Engineer: The target is a bacterial GNAT family acetyltransferase: MEIRDVTSADIPAAVILWSRVGLTRPWNPPETDLQRALDGPTSTVLGAFDGERGLVGTAMVGHDGHRGWIYYLAVDSGHRSTGLGRQLMAAAETWLRAEGAVKVQLMIRSGNDAVLGFYDHLGYEDSDVQVRSKWLDR

The starting nanobody is: QVQLQESGGGLVQPGGSLRLSCAASGFTFSLRKMRWYRQAPGEEREFVAFINSSGSATNYADSVKGRFTISRDNGKNTLYLQMNSLKPEDTAVYFCVAEDPLRGYSWGQGTQVTVSS

A model of the two together, with the target as the first chain:
Amino acid sequence: MEIRDVTSADIPAAVILWSRVGLTRPWNPPETDLQRALDGPTSTVLGAFDGERGLVGTAMVGHDGHRGWIYYLAVDSGHRSTGLGRQLMAAAETWLRAEGAVKVQLMIRSGNDAVLGFYDHLGYEDSDVQVRSKWLDR
Amino acid sequence: QVQLQESGGGLVQPGGSLRLSCAASGFTFSLRKMRWYRQAPGEEREFVAFINSSGSATNYADSVKGRFTISRDNGKNTLYLQMNSLKPEDTAVYFCVAEDPLRGYSWGQGTQVTVSS
């Protein structure tokens, strides 16, 4: 298993993986987000590559001068329970430490309680905040 | 084993130019994002420039925008920094940096740039 940056050539595979695991919506196409994350110095997308199966996991990671953030943590269904999610989170945290971040955050969609234990085990705590959002292009 | 070897530093007068090179080995250079950092005496290391794996996207610290250009030659496994209109404030050791998601950043040994009349 090799963990490295996703490249522009890997974008189609990443989008397929994200669709398969339920991380994408029709009104929020991910290709632009991927390319932006790859093209700047404050973000990247990490990929896990199986030599025979290709891209089997991702984590998008970045920082905004205040906090680190992780998005699009995805693991192919055939690699669940192998520790790959933990490896991707560890790589993202290593990347953020190298960038000087001291705290990382992520969001968990309401009703996705199955992943709470995973993040709890990695030391992620409830931030005791509400997330509010507004679309700037509607 | 990742190896990064910078060269091209030296003494230059204000307004002058230098071109730094970084020879890379021990990893697949064309798949890695690369950066230049610098460190002036008594200061912390400072971001200078970023380039994505293909070379199609770049970013710069505000202090060097318009004067410095980062580039790469993936056929030669070499990263470059063209430094124009140099100022005394650019005096520093310049480091080539490769991203390693498992081990953090890999750093070269650095090359000294001194801008002085």
């Amino acid at each position: 298993m090799e963990i490295r940056d996703v490249t522009s050539a890997d974008i189609p595979a990443a989008v397929i993986l994200w669709s398969r695991v339920g991380l994408t919506r029709p009104w929020n196409p991910p290709e632009t987000d991927l390319q932006r994350a790859l093209d700047g110095p404050t973000s990247t997308v990490l990929g896990a590559f199986d030599g025979e199966r290709g891209l089997v996991g991702t984590a998008m990671v970045g920082h905004d001068g205040h906090r680190g953030w992780i998005y699009y943590l995805a693991v192919d269904s055939g690699h669940r329970s192998t520790g790959l999610g933990r490896q991707l989170m560890a790589a993202a945290e290593t990347w953020l430490r190298a960038e000087g971040a001291v705290k990382v955050q992520l969001m968990i969609r309401s009703g996705n309680d199955a992943v709470l234990g995973f993040y709890d085990h990695l030391g992620y705590e409830d931030s005791d905040v509400q997330v509010r959002s507004k679309w700037l292009d509607r | 084993q990742v190896q990064l070897q910078e060269s091209g530093g030296g003494l230059v007068q204000p307004g002058g130019s230098l071109r730094l090179s970084c020879a890379a080995s021990g990893f697949t250079f064309s798949l890695r994002k690369m950066r230049w950092y610098r460190q002036a005496p008594g200061e912390e290391r400072e971001f200078v420039a970023f380039i994505n794996s293909s070379g199609s996207a770049t970013n710069y610290a505000d202090s060097v925008k318009g004067r410095f250009t980062i580039s790469r030659d993936n056929g030669k496994n070499t990263l470059y920094l063209q430094m124009n209109s140099l100022k005394p404030e650019d005096t520093a050791v310049y480091f080539c940096v490769a991203e390693d998601p498992l081990r953090g950043y890999s750093w070269g040994q650095g090359t000294q740039v001194t801008v002085s009349s």

Analyst: Every structure and outcome here comes from computed predictions, not from measurements of affinity.

Engineer: Numbering each chain sequentially, characterise the binding outcome of the nanobody mutations Leu31Tyr and Leu102Tyr together.

Analyst: Improved predicted binding. The starting nanobody has no reliable pose, but this mutant settles onto a target strand. In CDR1, Tyr31 rests against target Arg4. In CDR3, Tyr102 lies against target Ile3 and hydrogen-bonds to its backbone. Neither mutation can be credited alone. This becomes the template, the best design so far, on which mutants are built and judged.

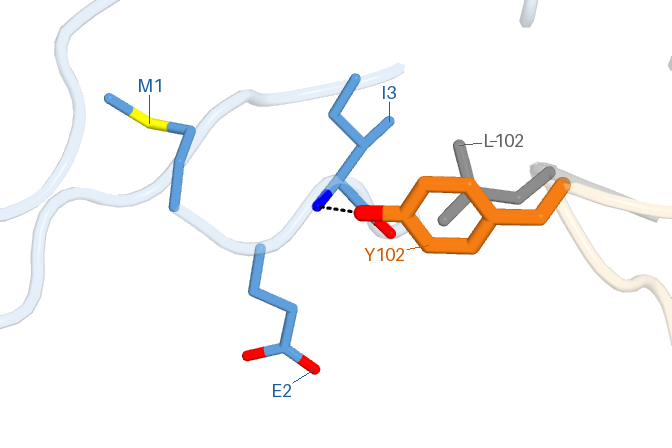
Leu102Tyr, with the old side chain gray, the new one orange, and target Met1, Glu2 and Ile3 blue. The close-ups each come from a single predicted structure, whose polar contacts are dashed; some don't hold up in repeat predictions, and the text doesn't count them.

Engineer: Your verdict on Pro101Gly: a help, a hindrance, or neither?

Analyst: A major hindrance, as modelled. Pro101 in CDR3 sits against target Ile3, and with glycine the pose becomes uncertain. Losing the ring probably costs both contact surface and loop rigidity.

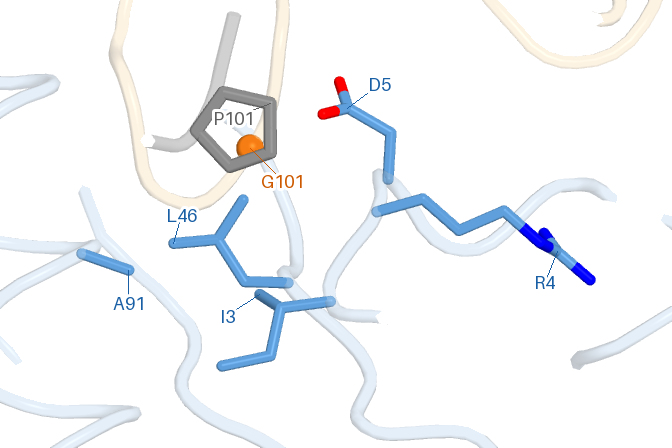
Pro101Gly near target Ile3, Asp5 and Leu46.

Engineer: If Ser53Phe is made, does binding suffer?

Analyst: Yes, predicted binding suffers. Ser53 in CDR2 only grazes target Thr7, yet the mutant has no dependable placement. There may be too little room for a ring.

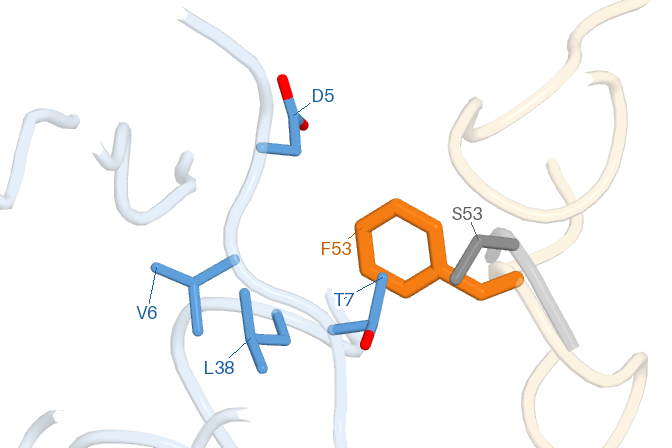
Ser53Phe near target Asp5, Thr7 and Leu38.

Engineer: Characterise the outcome of Arg35Asn.

Analyst: Severely impaired binding is predicted. Arg35 in CDR1 hydrogen-bonds to the backbone of target Pro41 and forms a salt bridge with target Glu99. Short, neutral asparagine presumably cannot replace these links, and no clear pose remains.

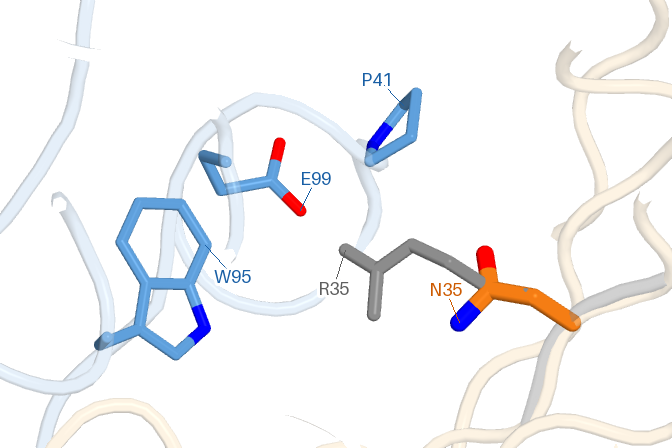
Arg35Asn laid onto the template's pose, with target Pro41, Trp95 and Glu99.

Engineer: Is Ser53Val a help, a hindrance, or neither?

Analyst: A large predicted hindrance. Serine's light contact with target Thr7 again gives way to an uncertain pose. That contact explains little, but since valine and phenylalanine both lose, the position may need something small or polar.

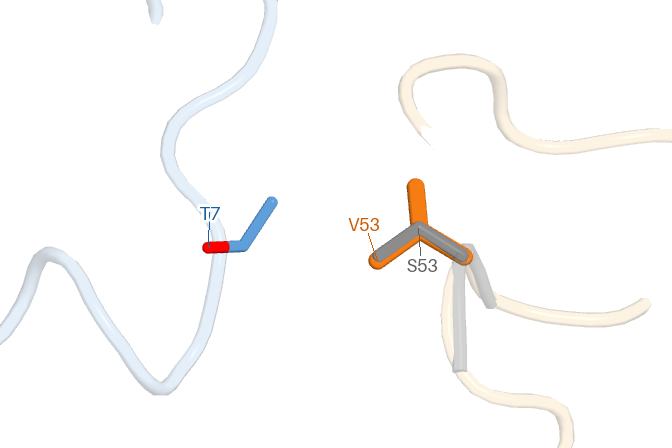
Ser53Val beside target Thr7.

Engineer: With Asn59Tyr, does binding suffer?

Analyst: No, it is expected to improve. Asn59 in CDR2 contacts target Pro41, while tyrosine covers both Gly40 and Pro41. A flat ring plausibly suits this loop, where glycine exposes the backbone and proline offers a nonpolar face. Tyr59 joins the template.

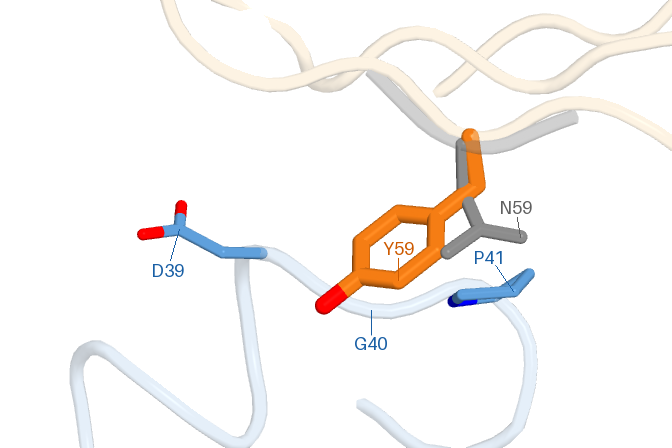
Asn59Tyr with target Asp39, Gly40 and Pro41.

Engineer: Characterise the outcome of Ser30Phe with Tyr31Ile.

Analyst: Greatly impaired binding, as computed. In the template, Ser30 brushes target Thr7 and Tyr31 leans on target Arg4, whereas the mutant cannot be placed reliably. The added bulk, the lost aromatic ring or both could be responsible.

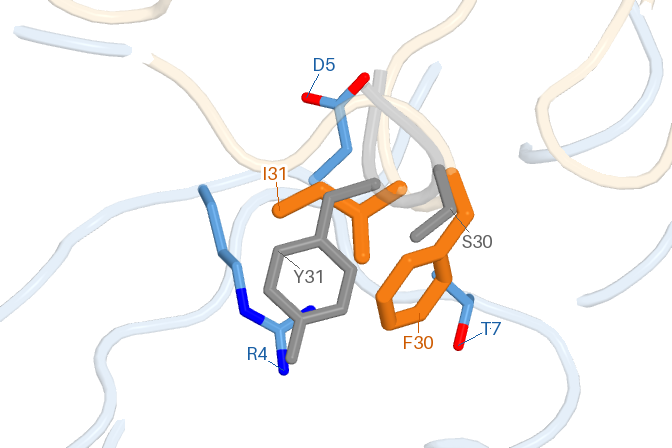
Ser30Phe and Tyr31Ile near target Arg4, Asp5 and Thr7.

Engineer: What is your verdict on Phe50Leu?

Analyst: A predicted hindrance. Phe50 in CDR2 spans target Asp39, Gly40 and Pro41. Leucine reaches only Pro41, and binder Arg35 loses its hydrogen bond to that residue's backbone. The broader ring seems to keep this loop seated.

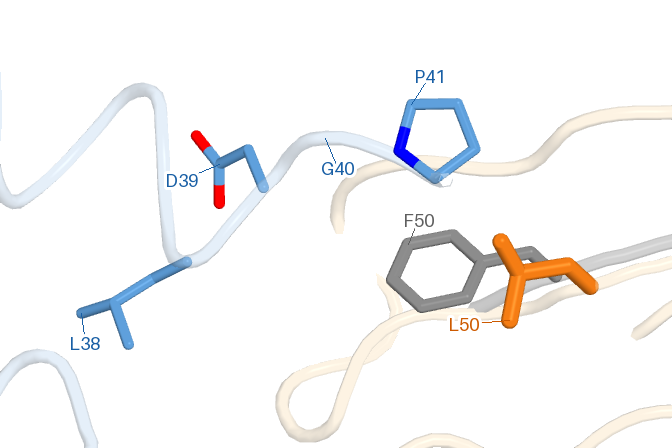
Phe50Leu beside target Leu38 through Pro41.

Engineer: If Lys33Arg is made, does binding suffer?

Analyst: No, predicted binding improves greatly. Lys33 in CDR1 touches target Leu38 and hydrogen-bonds to Thr44 and the backbones of Leu38 and Ser43. Arginine keeps the Ser43 and Thr44 bonds, trades Leu38 for the Gly40 backbone, lies against Asp5 and Thr44, and forms a salt bridge with Asp5. Binder Arg35 also settles against target Pro41. The charge is unchanged, so the gain probably reflects the reach and broad hydrogen-bonding edge of the guanidinium group. Arg33 enters the template.

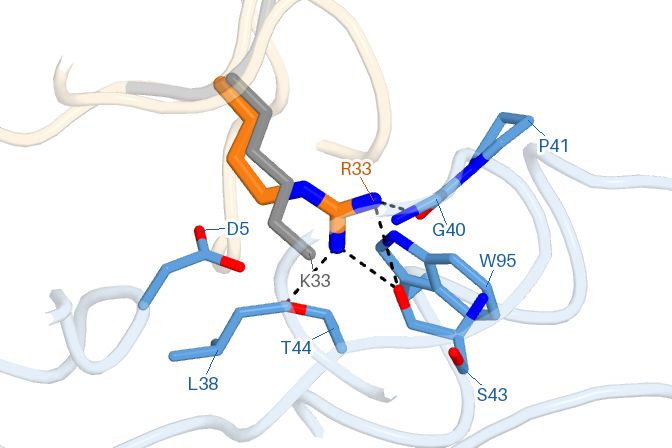
Lys33Arg among target Asp5, Leu38, Gly40, Ser43 and Thr44.

Engineer: Characterise the outcome of Glu99Tyr on the binder.

Analyst: Impaired predicted binding. This CDR3 glutamate hydrogen-bonds to target Trp95 but sits near the like charge of target Asp5. Tyrosine removes that pairing, rests on Trp95 and bonds to its backbone. However, binder Arg33 swaps its bond to target Thr44 for one to the Leu38 backbone, a disturbance that may outweigh any relief.

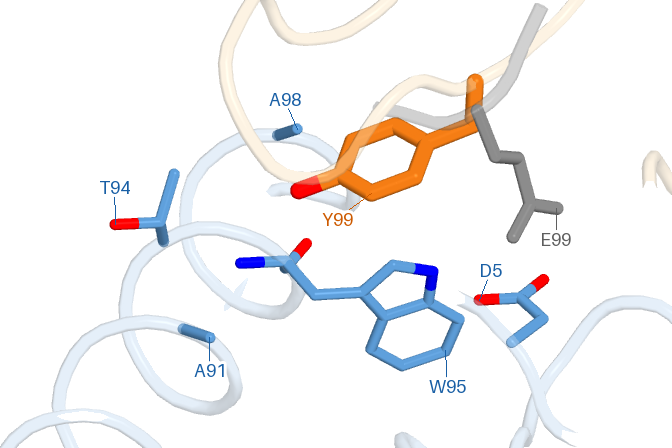
Glu99Tyr near target Asp5, Trp95 and Ala98.

Engineer: Does Asp100Ser help, hinder, or neither?

Analyst: It hinders badly in the prediction. Asp100 in CDR3 only skims target Thr94, and serine makes no consistent contact. The contacts don't explain so large a loss.

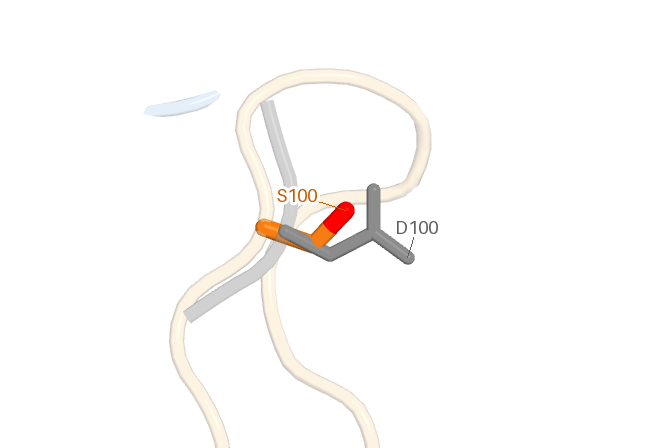
Asp100Ser, with no target residue close enough to draw.

Engineer: Does binding suffer with Pro101Asn?

Analyst: Yes, modelled binding suffers heavily. Proline's contact with target Ile3 is replaced by a hydrogen bond to Asp5 and contact with Leu46. As glycine also loses here, proline's shape and stiffness probably matter more than new contacts.

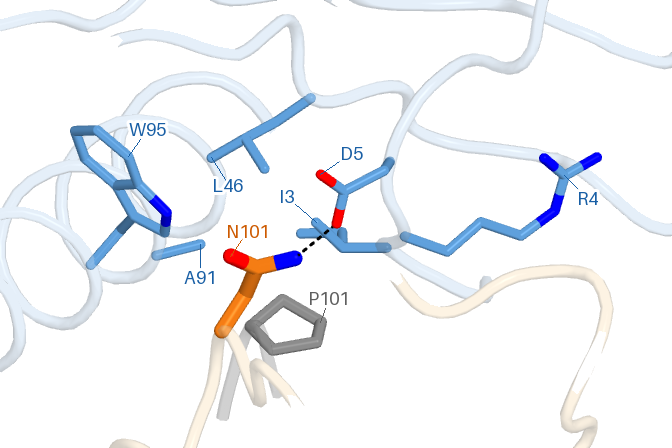
Pro101Asn among target Ile3, Asp5 and Leu46.

Engineer: Characterise the outcome of Tyr31Leu with binder Glu99Pro.

Analyst: Sharply impaired binding is expected. Leucine keeps tyrosine's contact with target Arg4. Proline loses the hydrogen bond to target Trp95 and merely grazes Asp5, while binder Tyr102 lets go of target Ile3 entirely. Proline may distort CDR3, but the two mutations' effects cannot be separated.

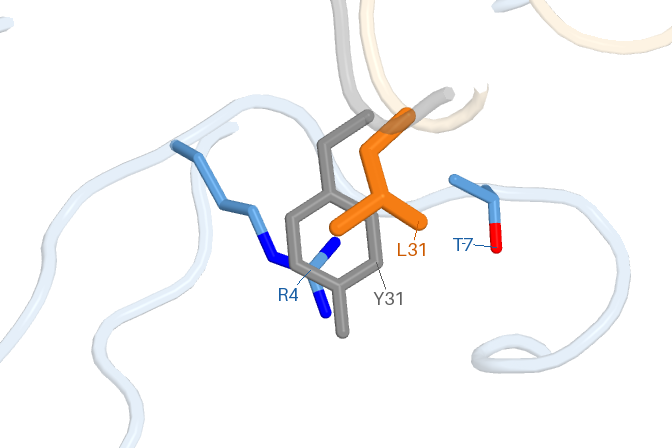
Tyr31Leu beside target Arg4 and Thr7.

Engineer: Your verdict on Tyr31Arg with Gly104Arg?

Analyst: A severe predicted hindrance. The template's Tyr31 meets target Arg4, and its Gly104 in CDR3 lightly touches target Thr94 and Ala98. The mutant has no trustworthy pose. Repulsion from Arg4 and crowding against the target helix are both plausible.

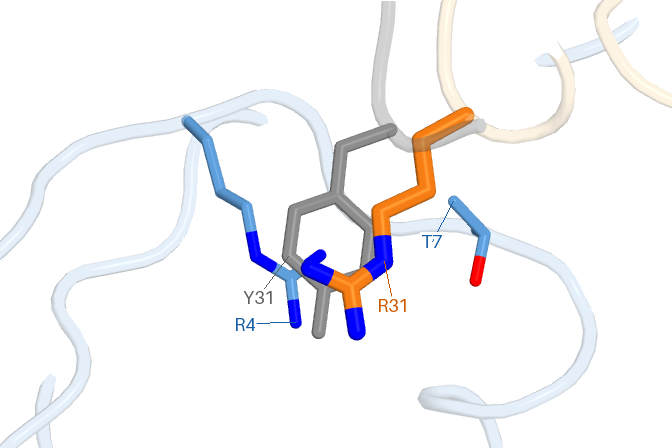
Tyr31Arg beside target Arg4 and Thr7.

Engineer: If Phe50Trp is made, does binding suffer?

Analyst: Yes, computed binding suffers. Tryptophan still covers target Asp39, Gly40 and Pro41, but binder Arg35 loses its packing against Pro41 and binder Asn52 its hydrogen bond to Asp39. The negatively charged Glu99 residues of binder and target also come close. The larger ring seems to displace its neighbours.

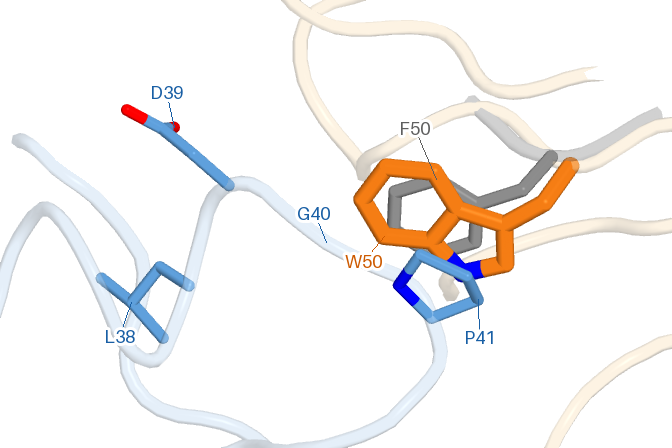
Phe50Trp beside target Leu38 through Pro41.

Engineer: Characterise the outcome of Phe50Asp.

Analyst: Much weaker predicted binding. Without phenylalanine across target Asp39, Gly40 and Pro41, no convincing pose emerges. Aspartate removes the aromatic surface and may also repel Asp39.

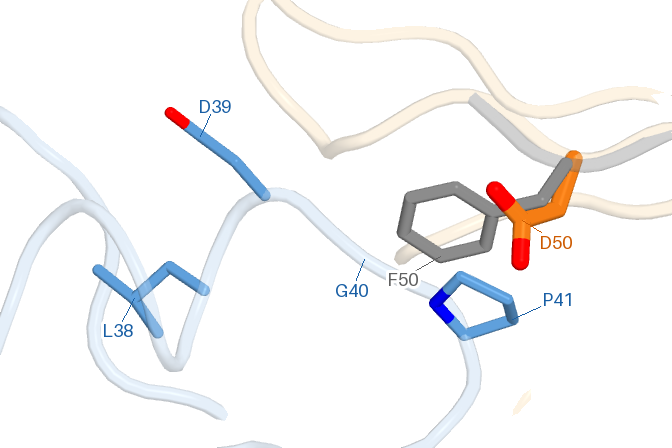
Phe50Asp laid onto the template's pose, with target Leu38 through Pro41.

Engineer: Which design is best overall?

Analyst: The one carrying Leu31Tyr, Lys33Arg, Asn59Tyr and Leu102Tyr. It has a confidently modelled interface and is predicted to bind far better than the start: QVQLQESGGGLVQPGGSLRLSCAASGFTFSYRRMRWYRQAPGEEREFVAFINSSGSATYYADSVKGRFTISRDNGKNTLYLQMNSLKPEDTAVYFCVAEDPYRGYSWGQGTQVTVSS

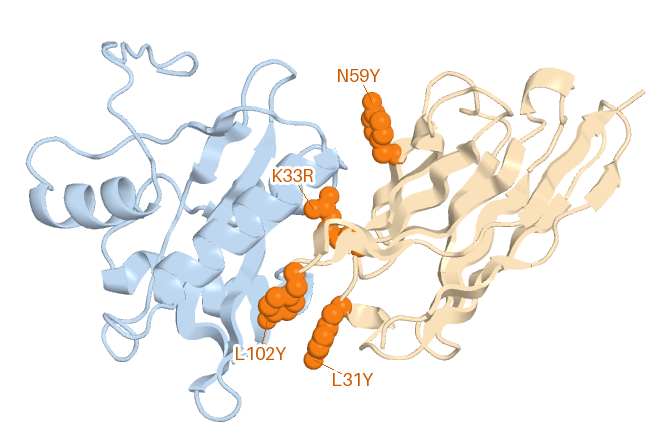
The final complex, with the target pale blue, the binder pale orange and side chains that differ from the start as orange spheres.

Engineer: What does this target want from a binder?

Analyst: The predictions favor long, positive hydrogen-bond donors in CDR1: Arg33 for target Asp5, Thr44 and the Gly40 and Ser43 backbones, and Arg35 for target Pro41 and Glu99. They favor aromatic rings on the target loop from Asp39 to Pro41, supplied by binder Phe50 and Tyr59, with binder Asn52 and Ala57 also meeting Asp39.

On the target strand, they favor the binder's Tyr31 and Tyr102 as a pair, against Arg4 and Ile3, along with its rigid Pro101. On the target helix, binder Glu99 bonds to Trp95, while binder Tyr105 meets target Ala98 and Glu99.

They disfavor shrinking, enlarging or charging binder Phe50, putting larger hydrophobic groups at Ser53, and the replacements tried along CDR3 from Glu99 to Pro101. Even residues with little target contact can matter, and a new contact may not pay for the ones it disturbs.